The target is the iron donor protein CyaY from Tubulinosematidae.

Target sequence: MEKCNFNDSIKETLIKLYEKLFKSPFTSDIDLNNNVLTWKVANIGDYVFNKQSPTKQLWISSPISGPIKFDFVDCKFYNKKSDLFFKKYIRNELSSIKLRHNEK

Starting minibinder sequence: GELSRSERLDEILALQRIFRRGFKRVEEIYAGELDDEELAELKRFYRRFYPVALELVQSGGISAEEAYEAVERKAREMARRILRRRRRRQ

Modelled complex:
Amino acid sequence: MEKCNFNDSIKETLIKLYEKLFKSPFTSDIDLNNNVLTWKVANIGDYVFNKQSPTKQLWISSPISGPIKFDFVDCKFYNKKSDLFFKKYIRNELSSIKLRHNEK
Amino acid sequence: GELSRSERLDEILALQRIFRRGFKRVEEIYAGELDDEELAELKRFYRRFYPVALELVQSGGISAEEAYEAVERKAREMARRILRRRRRRQ
């Protein structure tokens, strides 16, 4: 049985996020260091994804949608205020970025 | 076995930093010679190369140090190929 704990889950989440965003054509720069992922999106601005150990949270600053926090619930990262899982949040942000980059 | 999940994740984090550093060095060297489209092409090449390098280190086929050198060398080769292609078309 694999252990589901915050420290491993956040590391894995950020590693997978890094690999996904690194491949994105919208990325001008990306760095993952000491549980902080910084992502510069061409012509839009900077994201910061930050581990918050005391509260077992994932904190995000988005240049598009502003700050949001995700709680670690049942092996997933979830924001109860918006009823939003982290994976859906990322899909929404990427869709918004794509729309802004496809302006006519 | 010997490596816990946490230790495997730390290894991947370390490799990501190493590979990023090798590629970034080449970006910096060629920044004045490649235009934005050519830089994007270099990034697309690196995107395809990166998973292969990661797999080889994880499988024990090369060391992390060898992978750093390979990332830098392959990126440099691609940058030179882009420049040669442009010159032939002009």
């Amino acid at each position: 049985m694999e252990k589901c704990n915050f420290n491993d889950s956040i590391k894995e989440t950020l590693i997978k996020l890094y690999e996904k965003l690194f491949k994105s054509p919208f990325t001008s720069d990306i760095d993952l260091n000491n549980n902080v992922l910084t992502w510069k999106v061409a012509n839009i601005g900077d994201y910061v994804f930050n581990k918050q150990s005391p509260t077992k949270q994932l904190w995000i600053s988005s240049p598009i949608s502003g700050p949001i926090k995700f709680d670690f619930v049942d092996c997933k990262f979830y924001n109860k205020k918006s009823d939003l899982f982290f994976k859906k949040y990322i899909r929404n942000e990427l869709s918004s970025i794509k729309l802004r980059h496809n302006e006519k | 076995g010997e490596l816990s999940r946490s230790e495997r994740l730390d290894e991947i984090l370390a490799l990501q930093r190493i590979f990023r550093r090798g590629f970034k060095r080449v970006e910096e060297i060629y920044a004045g010679e490649l235009d934005d489209e050519e830089l994007a092409e270099l990034k697309r090449f690196y995107r395809r190369f990166y998973p292969v390098a990661l797999e080889l280190v994880q499988s024990g086929g090369i060391s992390a140090e060898e992978a750093y050198e390979a990332v830098e060398r392959k990126a440099r080769e691609m940058a030179r190929r882009i420049l040669r292609r442009r010159r032939r078309r002009q």

All structures and binding effects here are predictions drawn from modelled interfaces, and none has been measured.

The first mutant carries the binder swap L13V and is a better predicted binder than the starting design. The start cannot be placed reliably on the target, whereas the mutant rests its new Val13 against the target's Ile15 and Leu32. A compact hydrophobic side chain may fit this nonpolar patch more easily than the longer leucine. This mutant becomes the reference, the best design so far, on which further swaps are made.

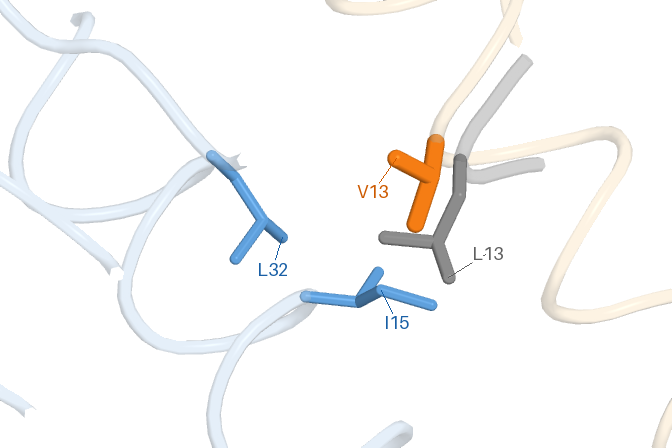
L13V beside target Ile15 and Leu32, with the old side chain in gray, the new one in orange and target residues in blue. Each close-up shows one of several predicted models, with close polar atoms joined by dashes; the text counts only contacts that most of the models share.

R20D is predicted to be harmful. In the reference, the binder's Arg20 forms salt bridges with target Asp29 and Asp31 and a hydrogen bond to the backbone of Ile30 between them. Aspartate would bring a negative charge to this acidic strand, and repulsion probably explains why the mutant has no dependable binding position. Arg20 stays.

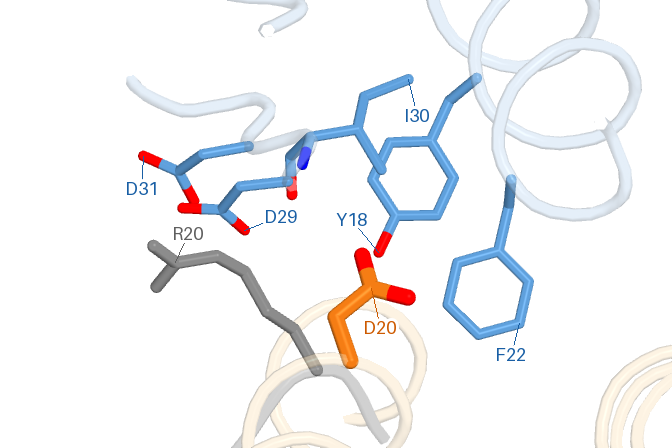
R20D overlaid on the reference pose, near target Asp29, Ile30 and Asp31.

With F23N, the design ranks far lower. The binder's Phe23 lies against target Phe22, and with asparagine in its place the model finds no convincing complex. A small polar side chain may be unable to supply the packing of an aromatic ring, whether against the target or within the binder itself.

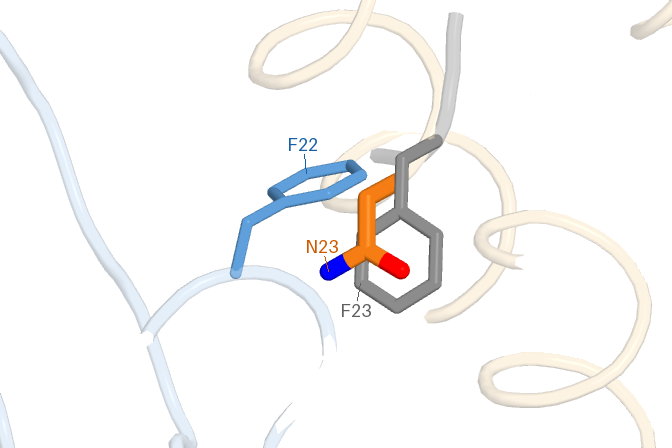
F23N next to target Phe22.

Together, R47P and L54N are predicted to destabilize the complex greatly. The binder's Arg47 hydrogen-bonds to the target backbone at Phe22 and Thr27 and leans on Phe22 and Lys23, while its Leu54 only grazes target Glu19. The mutant's placement is uncertain. Proline cannot make those bonds and tends to break helices, making it the likelier cause, though the swaps are not tested separately.

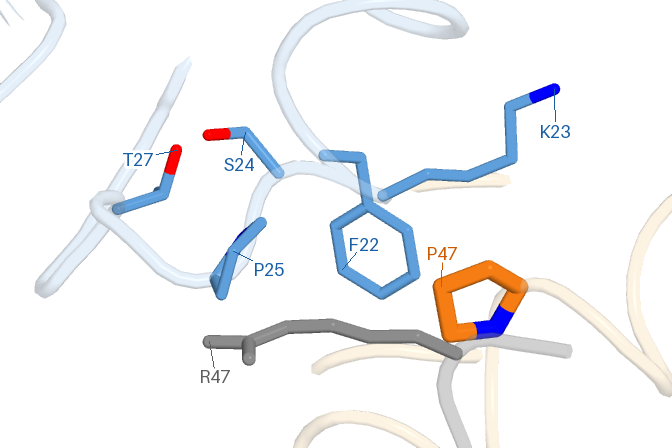
R47P overlaid on the reference pose, near target Phe22, Lys23 and Thr27.

The mutant combining Q16V, R17T, R20K and L54Y is a much poorer predicted binder. In the reference, binder Gln16 hydrogen-bonds with target Ile15 and Tyr18. Binder Arg17 and Arg20 both pair with target Asp31, and Arg20 also reaches target Asp29. The swaps disturb this polar network and put a bulky ring at binder position 54, near target Glu19. No clear binding mode remains, and the blame cannot be assigned to one swap.

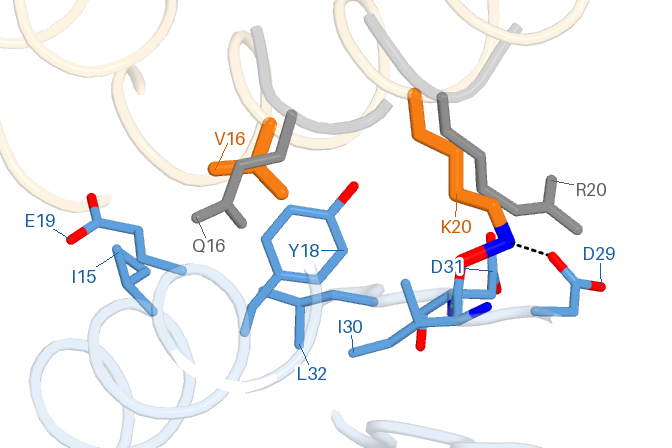
R20K and Q16V with target Ile15, Tyr18, Asp29 and Asp31.

Pairing F23Y with Y50R is predicted to stabilize the complex greatly. The binder's Tyr50 packs against target Phe22, and Arg50 keeps that contact while adding a salt bridge to target Glu19. Arginine suits such a site because its long side chain can lie along a ring while its tip meets an acid. Binder Tyr23, unlike the phenylalanine it replaces, makes no lasting contact with the target.

Elsewhere, binder Gln16 trades its hydrogen bond with target Tyr18 for one with Glu19, and binder Lys43 gains one to the backbone of target Ser28. The new salt bridge is a plausible source of the gain, but Tyr23 could contribute indirectly. Both swaps join L13V in the reference.

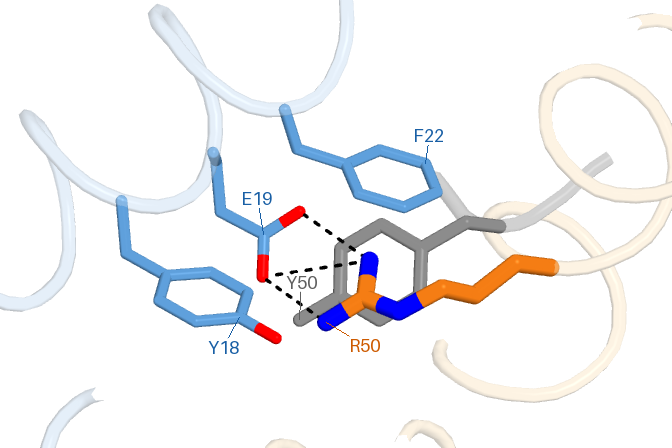
Y50R with target Tyr18, Glu19 and Phe22.

The set L9Y, R17L, R20M and K24E is expected to hurt badly. The binder's Leu9 nestles among target Asp8, Lys11, Glu12 and Ile15, and its Arg17, Arg20 and Lys24 form salt bridges along the target's Asp29 to Asp31 stretch. The mutant cannot be docked with confidence. Stripping away positive charge and adding a glutamate probably spoils the match to the acidic strand, and tyrosine may also crowd the site of Leu9.

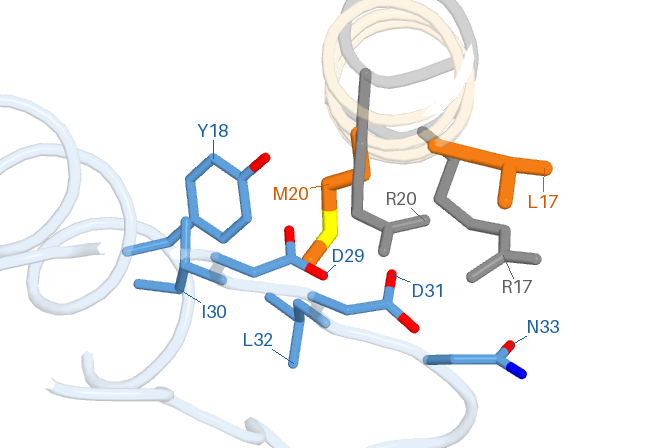
R20M and R17L overlaid on the reference pose, along target Asp29 to Asn33.

L3P ranks far below the reference. Leu3 sits in a binder loop and has no persistent contact with the target, yet the mutant loses its well-defined position. The contacts do not explain this result, although proline might alter the backbone leading into the first helix.

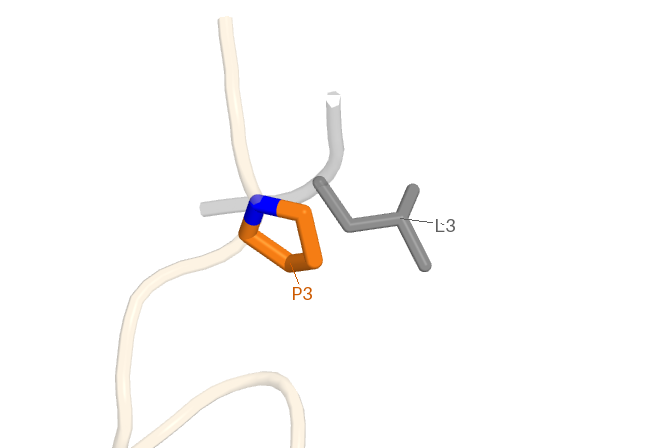
L3P overlaid on the reference pose, with no target residue close enough to draw.

L9I gives a much poorer predicted binder. Leucine at this binder position fits against Asp8, Lys11, Glu12 and Ile15 on the target helix, while isoleucine yields no reliable complex. The two are equal in size and both hydrophobic, so shape is the likely issue: isoleucine branches closer to the backbone and is less comfortable in a helix.

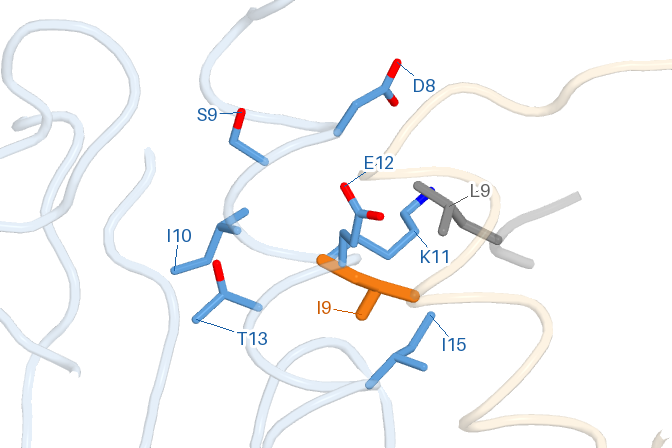
L9I overlaid on the reference pose, among target Asp8, Lys11, Glu12 and Ile15.

Combining R5N, L9V, R17Q and R20K is predicted to be very harmful. In the reference, binder Arg5 and Leu9 hold the target helix around Asp8 and Glu12, while binder Arg17 and Arg20 pair with target Asp31 and Asp29. All four side chains become shorter, and the model no longer settles on an arrangement. Both contact regions may be loosened, but the effect of each swap is hidden in the group.

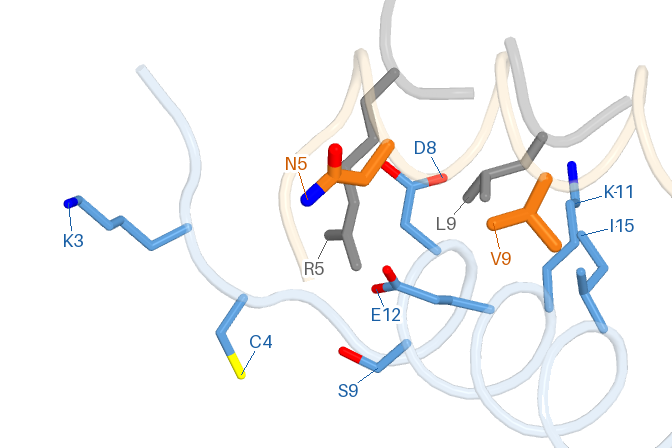
L9V and R5N overlaid on the reference pose, near target Asp8, Lys11, Glu12 and Ile15.

On its own, R5G is predicted to destabilize the complex severely. The binder's Arg5 lies against target Asp8 and forms a salt bridge with target Glu12. Glycine can do neither and also makes a helix more flexible, so either effect could account for the mutant's uncertain placement.

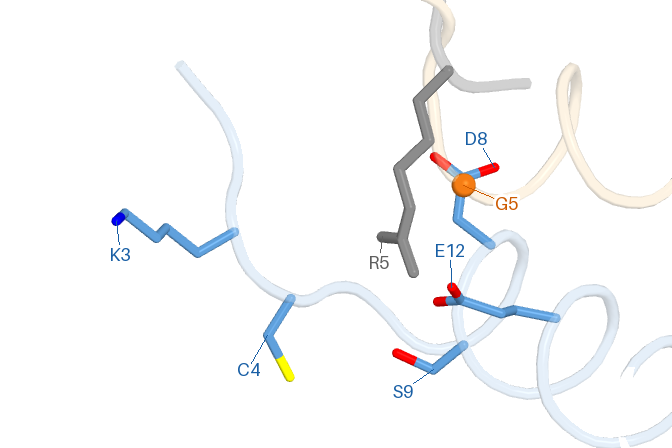
R5G overlaid on the reference pose, near target Asp8 and Glu12.

The double mutant Y46R and L54K ranks far lower. Binder Tyr46 presses on target Phe22, and binder Leu54 just brushes target Glu19. Lysine might seem a good partner for that glutamate, but no trustworthy complex emerges. Lost aromatic packing or too much positive charge along the binder's second helix could be responsible.

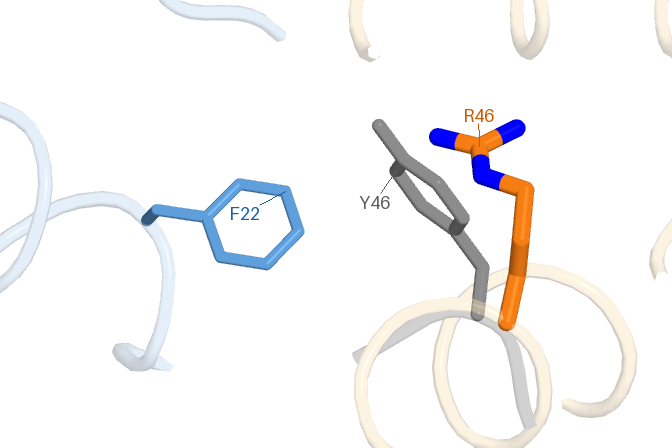
Y46R overlaid on the reference pose, beside target Phe22.

R17Q alone is predicted to be helpful. The binder's Arg17 forms a salt bridge with target Asp31 and touches Asn33, whereas Gln17 hydrogen-bonds to target Asn33 and to the backbone of Leu32. An amide can both donate and accept hydrogen bonds, which may suit this end of the strand better than another charge. The same swap appeared earlier in a low-ranking group, showing how companions can mask a useful change. Gln17 enters the reference.

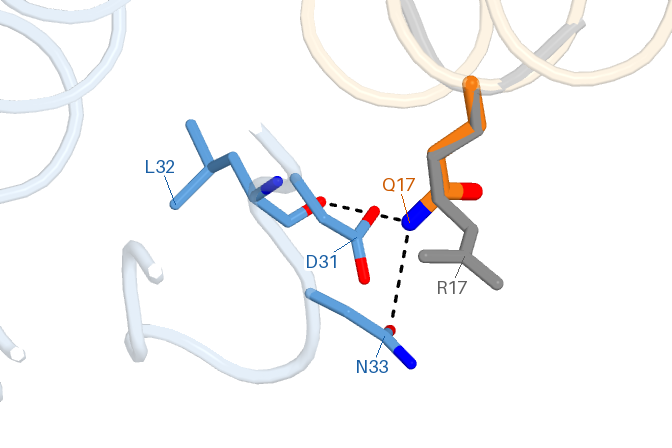
R17Q with target Asp31, Leu32 and Asn33.

I29Q with R80K is expected to hurt considerably. Neither Ile29, in the binder's first helix, nor Arg80, in its third, consistently touches the target, so the contacts offer no reason for the mutant's lack of a clear binding mode. The swaps may disturb the binder's own fold.

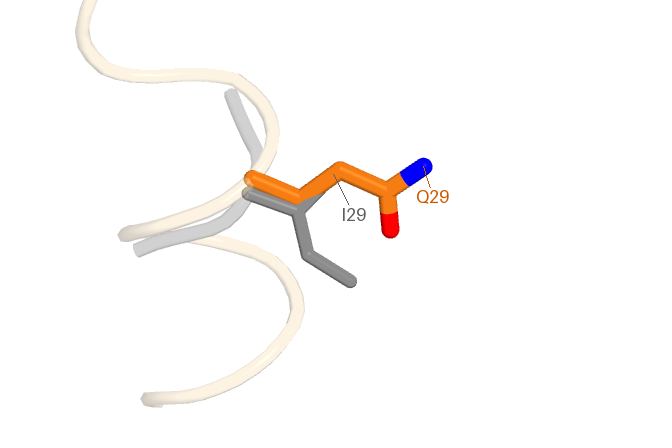
I29Q overlaid on the reference pose, with no target residue near enough to show.

The Q16I mutant is a far poorer predicted binder. Binder Gln16 hydrogen-bonds to target Glu19 and the backbone of Ile15, and rests on target Tyr18. Ile16 packs against target Ile15, Tyr18 and Leu32 but gives up those bonds. Binder Ser6 also loses its hydrogen bond to target Lys11, and binder Val13 parts from target Leu32. In this sequence background, the added packing apparently fails to repay the losses.

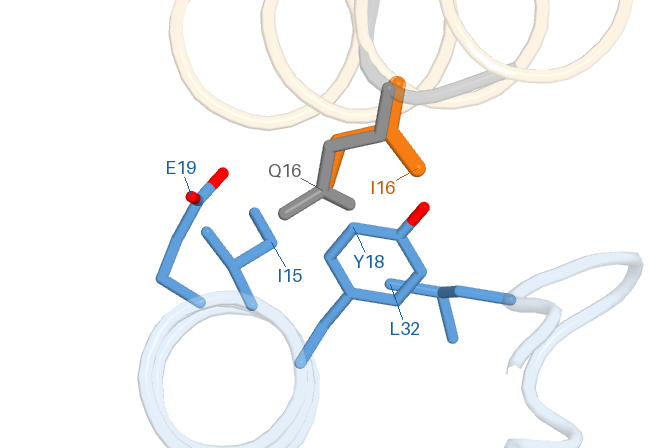
Q16I with target Ile15, Tyr18, Glu19 and Leu32.

When Q16I comes with E11Q, Q58H and S59A, the mutant ranks higher than the reference. Binder Ile16 again replaces hydrogen bonding with packing, here on target Ile15 and Tyr18, and the same contacts of binder Ser6 and Val13 are lost. Binder positions 11, 58 and 59 have no regular target partner before or after, so the contacts leave the reversal unexplained. Those three swaps may act through overall charge or helix stability. All four are carried into the reference.

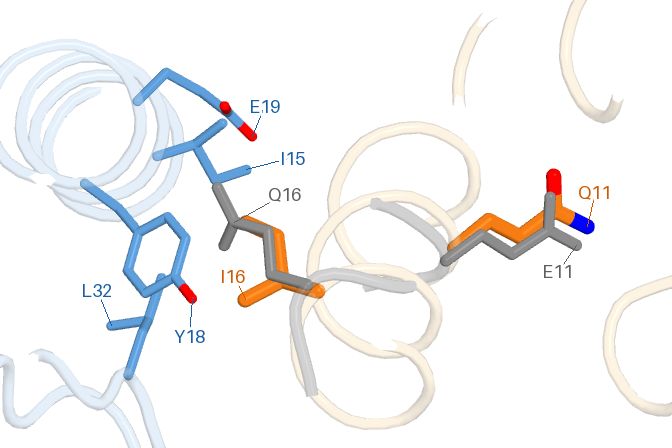
Q16I and E11Q, with target Ile15, Tyr18, Glu19 and Leu32.

A40Q plus V52K is predicted to be strongly harmful. Both positions lie in the binder's second helix, and neither engages the target steadily in either form. Binder Lys43 gains a hydrogen bond to the backbone of target Thr27, but binder Arg5 loses one to the backbone of target Lys3, and binder Ile16 leaves target Ile15. This suggests an indirect shift in how the helices sit, and the swaps are dropped.

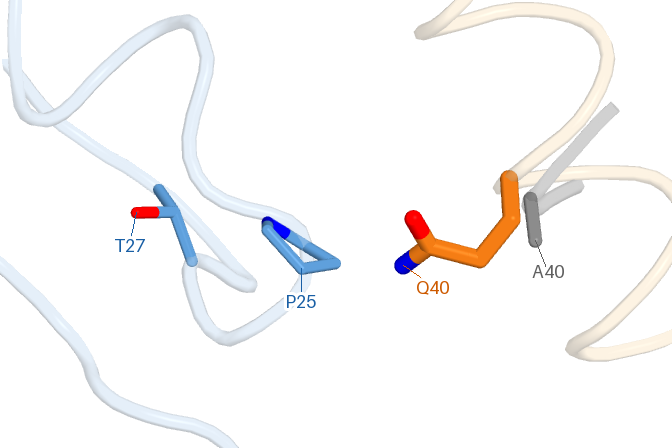
A40Q near target Pro25 and Thr27, with the reference binder overlaid on the mutant's pose.

The best design overall therefore carries E11Q, L13V, Q16I, R17Q, F23Y, Y50R, Q58H and S59A. It is a far better predicted binder than the start, with a confidently modelled interface.

Final sequence: GELSRSERLDQIVALIQIFRRGYKRVEEIYAGELDDEELAELKRFYRRFRPVALELVHAGGISAEEAYEAVERKAREMARRILRRRRRRQ

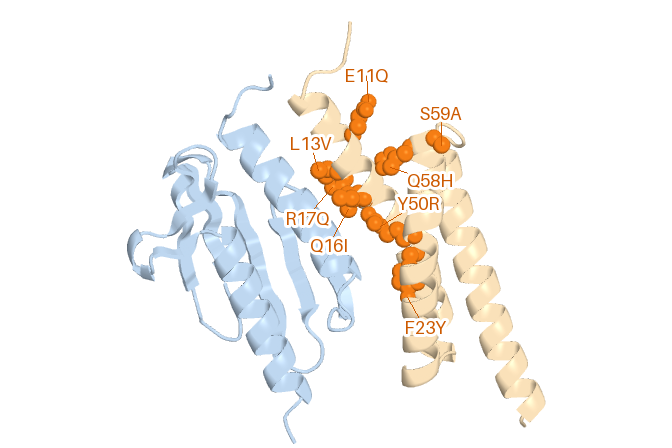
The whole final complex, with the target in pale blue, the binder in pale orange and side chains that differ from the start as orange spheres.

Against this target, the predictions favor a first binder helix with a hydrophobic stripe flanked by polar side chains. Its Leu9, Ile12, Val13 and Ile16 gather around target Ile15. Shape matters here: leucine is preferred to isoleucine at position 9 and valine to leucine at 13, while isoleucine at 16 is favored only alongside its companion swaps. At one end of the stripe, binder Arg5 and Asp10 pair with target Glu12 and Lys11. At the other, binder Arg20 and Lys24 supply positive charge to the strand bearing target Asp29 and Asp31, and a neutral amide at binder position 17 bonds to target Leu32 and Asn33.

On the binder's second helix, the predictions favor aromatic or long side chains around target Phe22, provided by Tyr46, Arg47 and Arg50. Arg50 also reaches target Glu19, and binder Lys43 bonds to the backbone of target Ser28.

The binder changes to avoid, by these predictions, are an acid at position 20, glycine at 5, a small polar residue in place of the ring at 23, and proline at 3 and probably at 47. Positions away from the interface also need care, since swaps there can sharply change predicted binding without touching the target.